# Nanobody mutations at the interface with a YbjN domain-containing protein

The target was a bacterial YbjN domain-containing protein: MSELFSNSDVAVLERRITEWLFAMKDRNEAIAAVDKDQENHQRWYVRLRGEEKEFTTVWLTLGQRTLRYETYVMPAPEENAEALYEHVLRRNESLVGAHFSIGVEDAIFLRGELPLRLVDEPELDRVVGTLYATVERVFPAIIRIGFASKFAD

The starting nanobody, numbered sequentially along its chain, was: EVQLLESGGGEVQPGGSLRLSCAASGFLFYLYIQSWYRQAPGKQREWVSTITRRGETKYAESVKGRFTISRDNAKNTLYLQMSSLRAEDTAVYYCATSDTPEVIRSESLYPYWGQGTLVTVKP

Predicted structure:
């Protein structure tokens, strides 16, 4: 079970995460924007442009034990659900710090979390990059499985 | 590139109706939720309505029962049917696209916006 941070430690980390994410945007051309949630100061949105999936938003949510990160990959499949679920389950075996899952509206998400003591700038860069790269690598295959009739020639 | 182009705005009498359209291009429209926002002169932009990929709809209380959001995934088009229009509905109406399956009203979840279409309801 991860360590519980005090409110003051969380506040310090929140400011550092904010600074690190904006710095990441300045050096990464794939990042179109970094936004902080207007009502929840412990939530950020990193908006990335992709070649295979036109845009991807990575959500980061700072709690008192973990930093959660997640991205929406695709809607619930319209067809071939068994093959699609098998594909992403097998992909989970090769992922470190992230996993595909079924979320709201039976949509496919890629999610993970870090204990707060492990959150630093290199690790933040790594988790955003992992989610982005994984979506870019996997999305072309799974969208064509789950929405095959939209790609039939 | 991602584009959202609104149309259908204009002048209307109180109690009248208008249908707004938002033509989308440059992305897989059916993957994303779509929303309408509006901004009256001198006011902050406010959420009006959202439609999910599966067609679930949500409305701001001020428009519920008068406005109907819909989408046509084959035509990559979002619609807002407005009826029983009132002077307070006068605003520039924007369509917006979000990369999230959840109906969330925060503007910060909408990376792409149209340029807007003006709706004027005569006093």

All structures and outcomes described here were computed, and none was tested by experiment.

## CDR3 against the target's strands

Round 1 combined D99->H and I104->W in the binder's CDR3, and the pair came out behind the starting design in the prediction. D99 had formed a salt bridge with target K53, rested on target F55 and hydrogen-bonded to the backbone of target T57, while I104 had lain against target W59. The variant could not be placed with confidence. The larger rings may have fitted poorly, but neither mutation could be singled out.

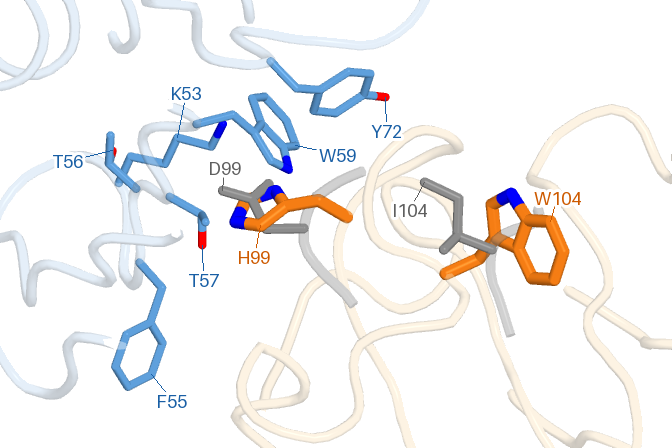
D99->H and I104->W are shown near target K53, F55, T57 and W59, with old side chains gray, new ones orange and target residues blue. The close-ups each come from a single predicted structure, whose polar contacts are dashed; the discussion ignores those that don't recur across predictions.

In round 2, S106->Q and L109->V raised computed binding sharply, and this variant became the working design. S106 had made no stable contact, whereas the longer glutamine hydrogen-bonded to the backbone of target K36 and Q38 and packed against target D37 and Q38. V109 kept the leucine's contact with target Y45 but no longer reached target W59. Elsewhere, binder T52 gained a hydrogen bond to target E105, and binder D99 lost its salt bridge. The glutamine's reach was a plausible source of the gain, although neither mutation was tested alone.

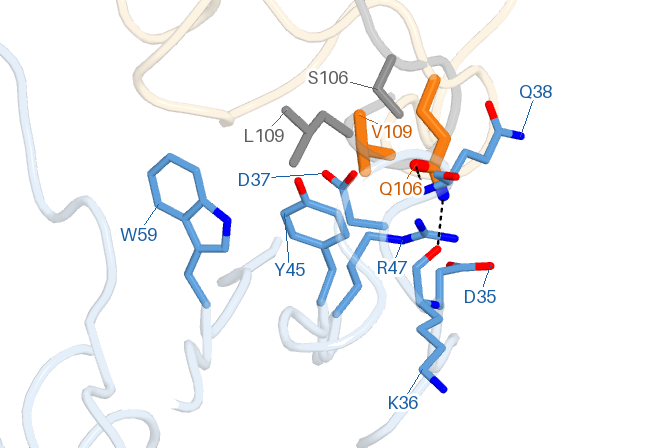
S106->Q and L109->V are shown with target K36, D37, Q38, Y45 and W59.

Round 3 introduced P111->D, which the calculation strongly disfavored. The proline had packed against target R47 and F55. The aspartate stayed on F55 and formed a salt bridge with R47, while binder D99 regained its bridge to target K53 and lost a hydrogen bond to target T57. The added charge pairs apparently could not replace a rigid, nonpolar ring that may have helped shape CDR3.

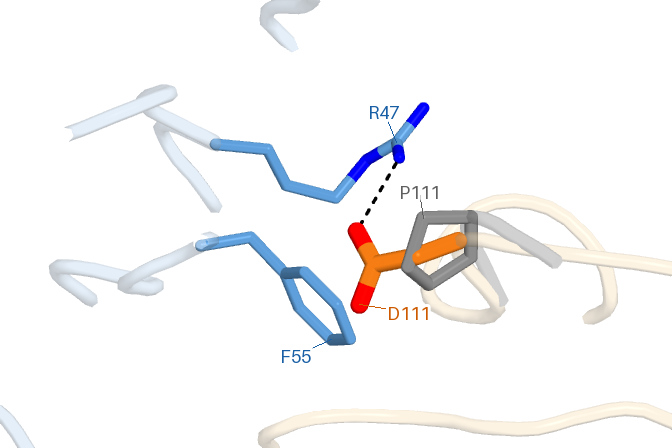
P111->D is shown beside target R47 and F55.

With D99->P in round 4, the nanobody was far less likely to bind, by the model. The aspartate had rested on target F55 and hydrogen-bonded to both the backbone and side chain of target T57. Proline, whose side chain cannot make such bonds, only grazed target F55 and Y72. The disturbance extended to CDR1, where binder L31 lost its backbone bond to target Y72 and its contact with target F139, and binder Y32 left target F55. New contacts, including a salt bridge from binder E102 to target R43, did not compensate.

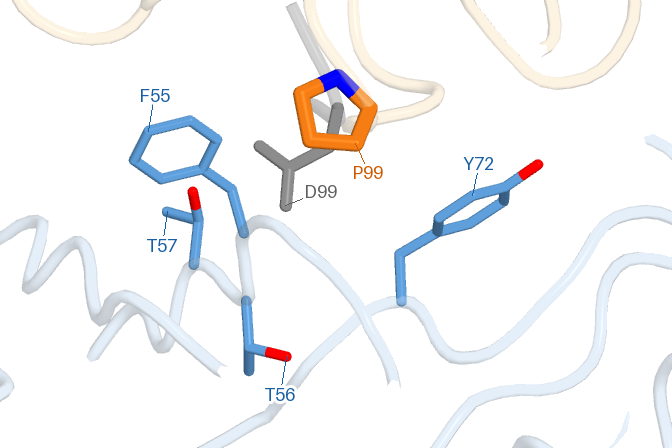
D99->P is shown with target F55, T56, T57 and Y72.

## CDR2, CDR1 and the target's loops and helices

Round 5 paired R53->F in CDR2 with R105->Y in CDR3. The pair was expected to enhance affinity and entered the working design. R53 had packed against target Y72 and hydrogen-bonded to it. F53 gave up that bond but spread across target Y72, E105 and A107, and its backbone bonded to E105. Binder R54 also gained a backbone bond to target E105, and binder T100 met target Y45. Binder position 105 made no lasting contact before or after, which suggested, without proving, that the phenylalanine was responsible.

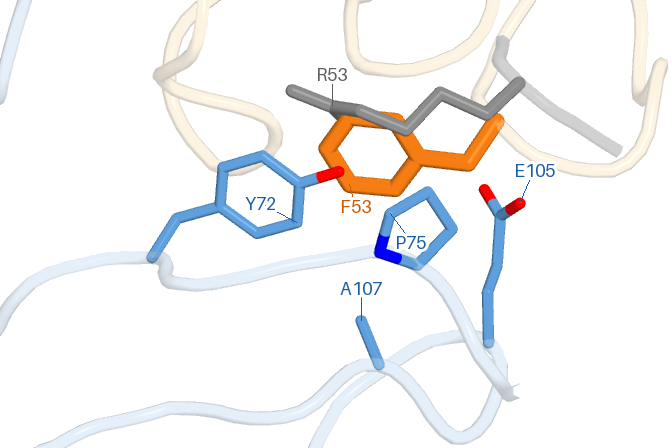
R53->F is shown among target Y72, P75, E105 and A107.

Computed binding was essentially unchanged by Y30->V in round 6, and the tyrosine was retained. This CDR1 residue had lain against target F147 and K150. The smaller valine reached only F147, while binder L28 picked up a contact with target I143 that may have offset the loss.

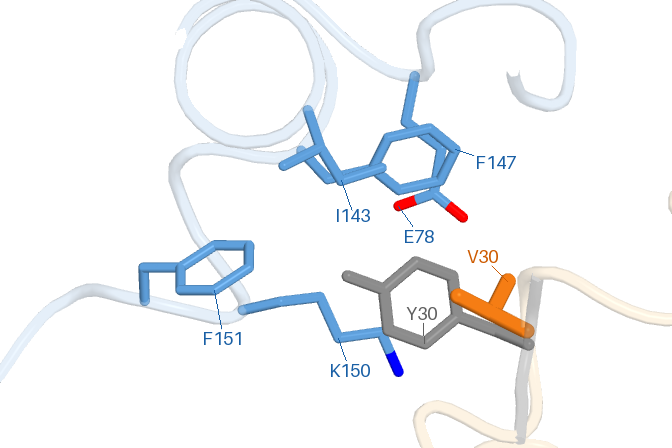
Y30->V is shown near target I143, F147, K150 and F151.

In round 7, R54->A came out ahead in the prediction and was carried forward. The CDR2 arginine had touched target E105 and D106, forming a salt bridge with D106 and a hydrogen bond to the backbone of E105. Alanine kept only the packing on target E105 and the bond from its own backbone to that residue. The contacts alone did not explain the gain. Possibly the salt bridge returned less than it cost to immobilize and desolvate a long, charged side chain.

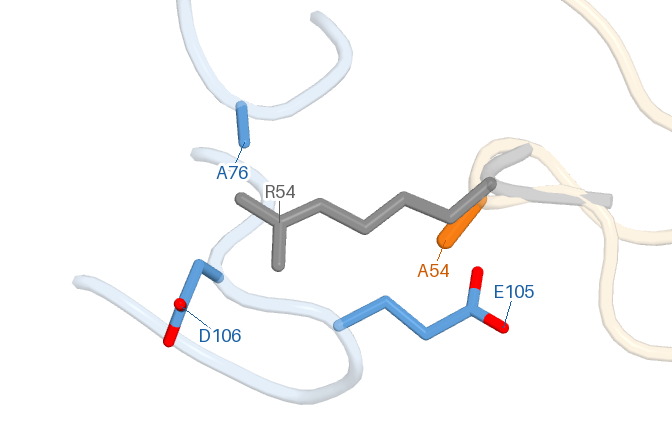
R54->A is shown with target A76, E105 and D106.

Round 8 tested F27->R in CDR1, and computed binding went down. The phenylalanine had packed against target E54, but the arginine lay against target F151 instead of pairing with that acid. Binder L28 and Y32 lost their hydrogen bonds to target E54, although the backbone of binder E1 gained one, and binder D99 lost its packing on target T57. The aromatic ring may therefore have helped seat CDR1 against the target.

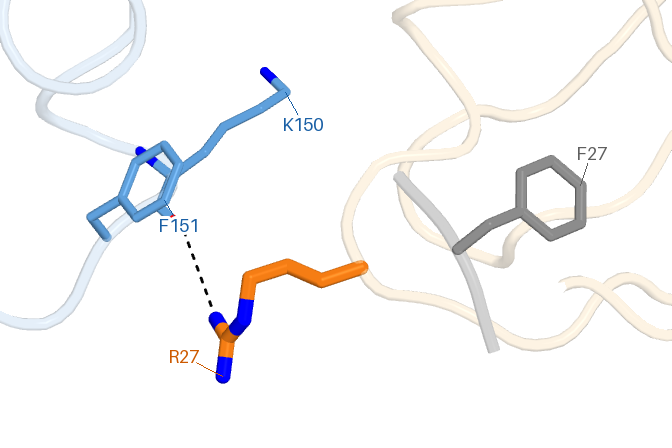
F27->R is shown near target K150 and F151, with the old binder laid onto the new pose.

## The surface shared by CDR1 and CDR3

Round 9 combined Y30->F with D99->N and finished about level with the working design in the prediction, so the pair was not adopted. F30 added target I143 to the tyrosine's contacts with target F147 and K150. N99 still touched target F55 and Y72 and bonded to the side chain of target T57, but it no longer packed on T57, and its bond to the target backbone moved from T57 to F55. This round alone could not distinguish two neutral mutations from two that cancelled.

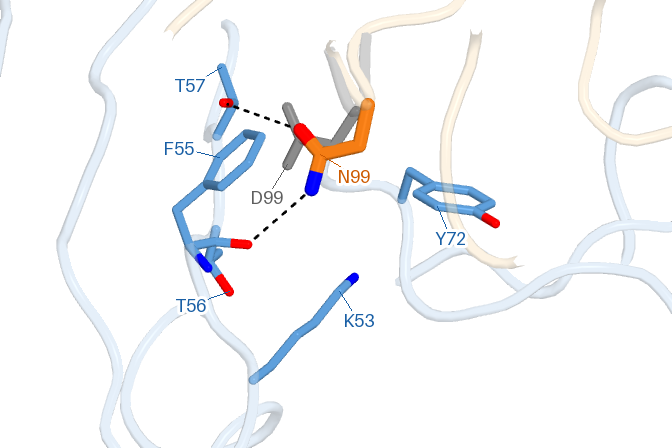
D99->N is shown with target K53, F55, T57 and Y72.

The CDR3 mutation S108->Y, in round 10, was expected to reduce affinity. Tyrosine preserved the serine's backbone bond to target R47, added packing on target D35, K36, Q38 and Y45, and bonded to the backbone of Q38. However, binder Q106 lost its bond to the target K36 backbone and exchanged packing on target D37 for a hydrogen bond. The ring seemed to gain its contacts at the expense of a well-placed neighbor.

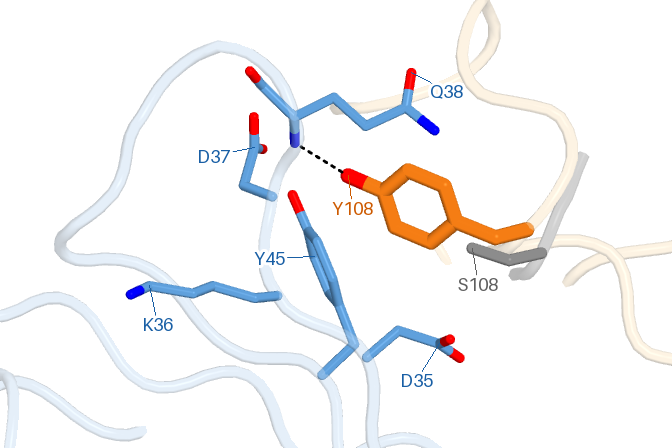
S108->Y is shown against target D35, K36, D37, Q38 and Y45.

Round 11 joined P101->Y to P111->D, and the variant fell far behind in the prediction. Binder position 101 shifted its contact from target F109 to target V104, while D111 again paired with target R47 and touched target F55. In CDR1, F27 and L28 lost interactions with target E54. Because P111->D had been strongly disfavored alone in round 3, it could have accounted for the drop, leaving the tyrosine's effect unresolved.

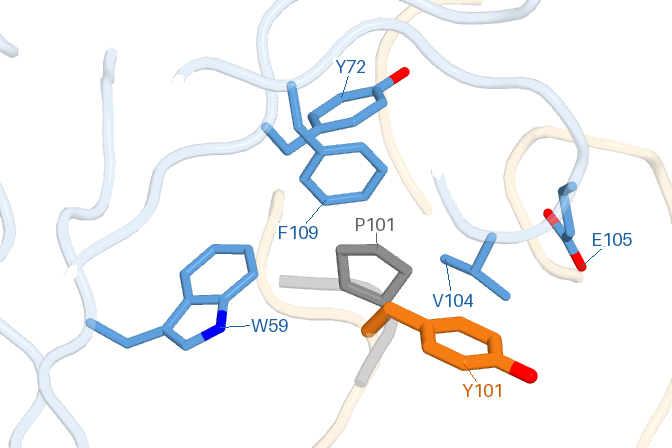
P101->Y is shown near target W59, Y72, V104 and F109.

In round 12, T100->Q made no appreciable difference to computed binding and was set aside. Glutamine lay on target Y45 and W59, as threonine had, and its amide found no new partner. Nearby, binder P101 gained contact with target V104 and binder D99 lost packing on target T57, apparently an even exchange.

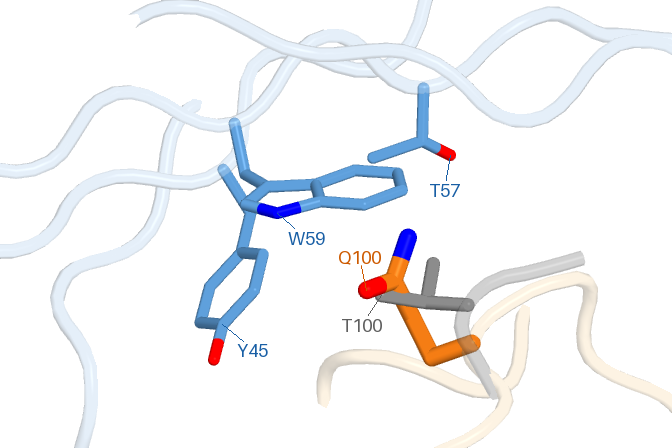
T100->Q is shown with target Y45, T57 and W59.

Y112->F, in round 13, left the nanobody about as likely to bind, by the model, and the working design kept its tyrosine. Both rings packed against target F55, and phenylalanine also touched target E54. The hydroxyl group thus appeared to contribute little at this end of CDR3.

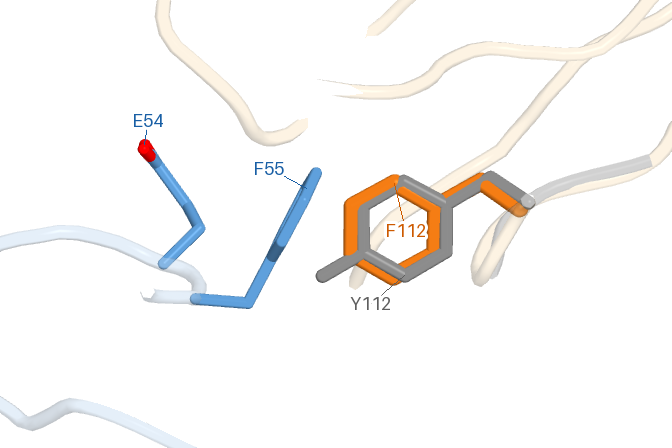
Y112->F is shown beside target E54 and F55.

Round 14 combined Y32->Q and D99->G, and computed binding dropped steeply. Y32 had hydrogen-bonded to target E54 and rested on target F55, while D99 had packed against target F55, T57 and Y72 and bonded to T57. Neither replacement held a stable contact. Binder F27 and L28 also lost interactions with target E54, and binder L31 left target F139. Gains at binder F53, P101 and Y112 did not make up for this, and the cost could not be divided between the two mutations.

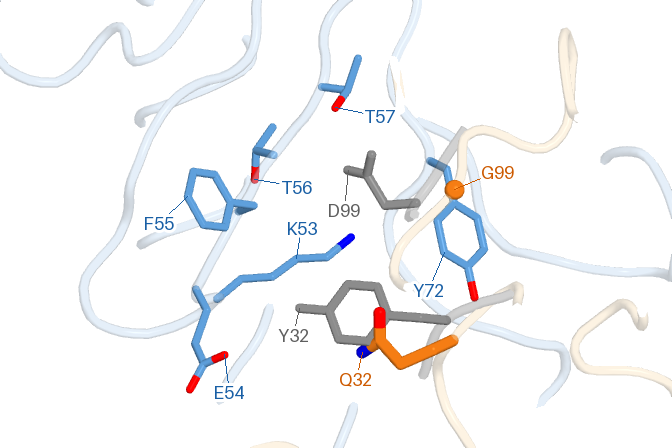
Y32->Q and D99->G are shown near target E54, F55, T57 and Y72.

In round 15, S108->P was disfavored by the calculation. Proline kept the backbone bond to target R47 and added packing on target D35 and Q38. As in round 10, binder Q106 gained a hydrogen bond to target D37 but lost its packing there and its bond to the target K36 backbone. Binder L28 also lost its bond to target E54. Two very different replacements had unsettled Q106 in the same way, suggesting that serine suited this position by accommodating the glutamine.

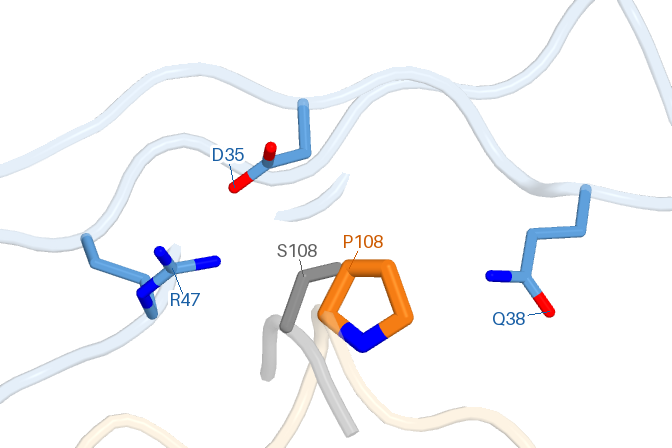
S108->P is shown with target D35, Q38 and R47.

Round 16 tested Y30->F alone, and it came out ahead in the prediction and was kept. The phenylalanine retained contact with target F147 and K150 and added target I143, consistent with a largely nonpolar patch preferring a ring without a hydroxyl group. Since round 9 had started from the same working design, D99->N had probably cancelled this benefit there.

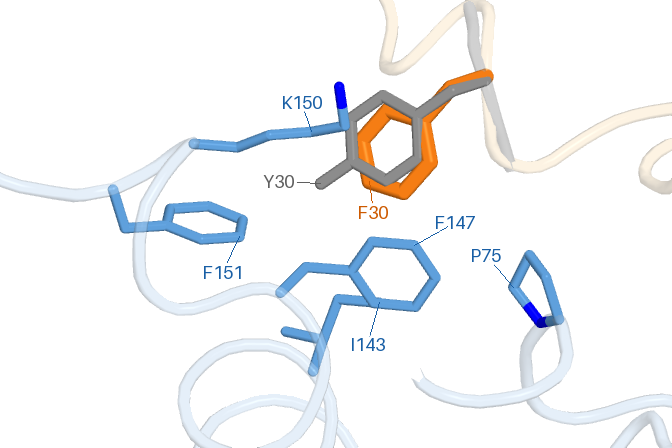
Y30->F is shown among target P75, I143, F147, K150 and F151.

## The whole interface

The best design carried Y30->F, R53->F, R54->A, R105->Y, S106->Q and L109->V. It came out far ahead of the starting design in the prediction, and its interface was modelled with confidence.

Its sequence was: EVQLLESGGGEVQPGGSLRLSCAASGFLFFLYIQSWYRQAPGKQREWVSTITFAGETKYAESVKGRFTISRDNAKNTLYLQMSSLRAEDTAVYYCATSDTPEVIYQESVYPYWGQGTLVTVKP

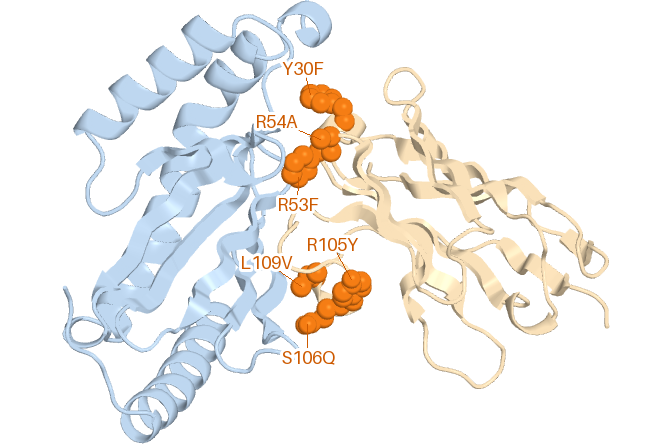
The final complex is shown with the target pale blue, the binder pale orange and the side chains that differ from the start as orange spheres.

In CDR3, the predictions favored aspartate at binder position 99, hydrogen-bonded to target T57, and proline at 111, against target R47 and F55. They also favored glutamine at 106, reaching the backbone of target K36 and Q38, together with valine at 109 on target Y45, and preferred the small serine at 108. Binder position 100 tolerated glutamine, and 112 accepted either tyrosine or phenylalanine.

In CDR1, the calculation favored phenylalanine at 30 for the patch around target I143 and F147, with binder F27, L28 and Y32 seated on target E54 and binder L31 bonded to target Y72. In CDR2, it favored alanine over arginine at 54, and phenylalanine at 53 across target Y72, E105 and A107, although that ring was only tested alongside R105->Y.

The predictions argued against arginine at binder position 27, aspartate at 111, tyrosine or proline at 108, and loss of the hydrogen-bonding side chain at 99. Extra contacts and salt bridges were unreliable guides to computed binding, particularly when they came at the expense of hydrogen bonds made by other binder residues.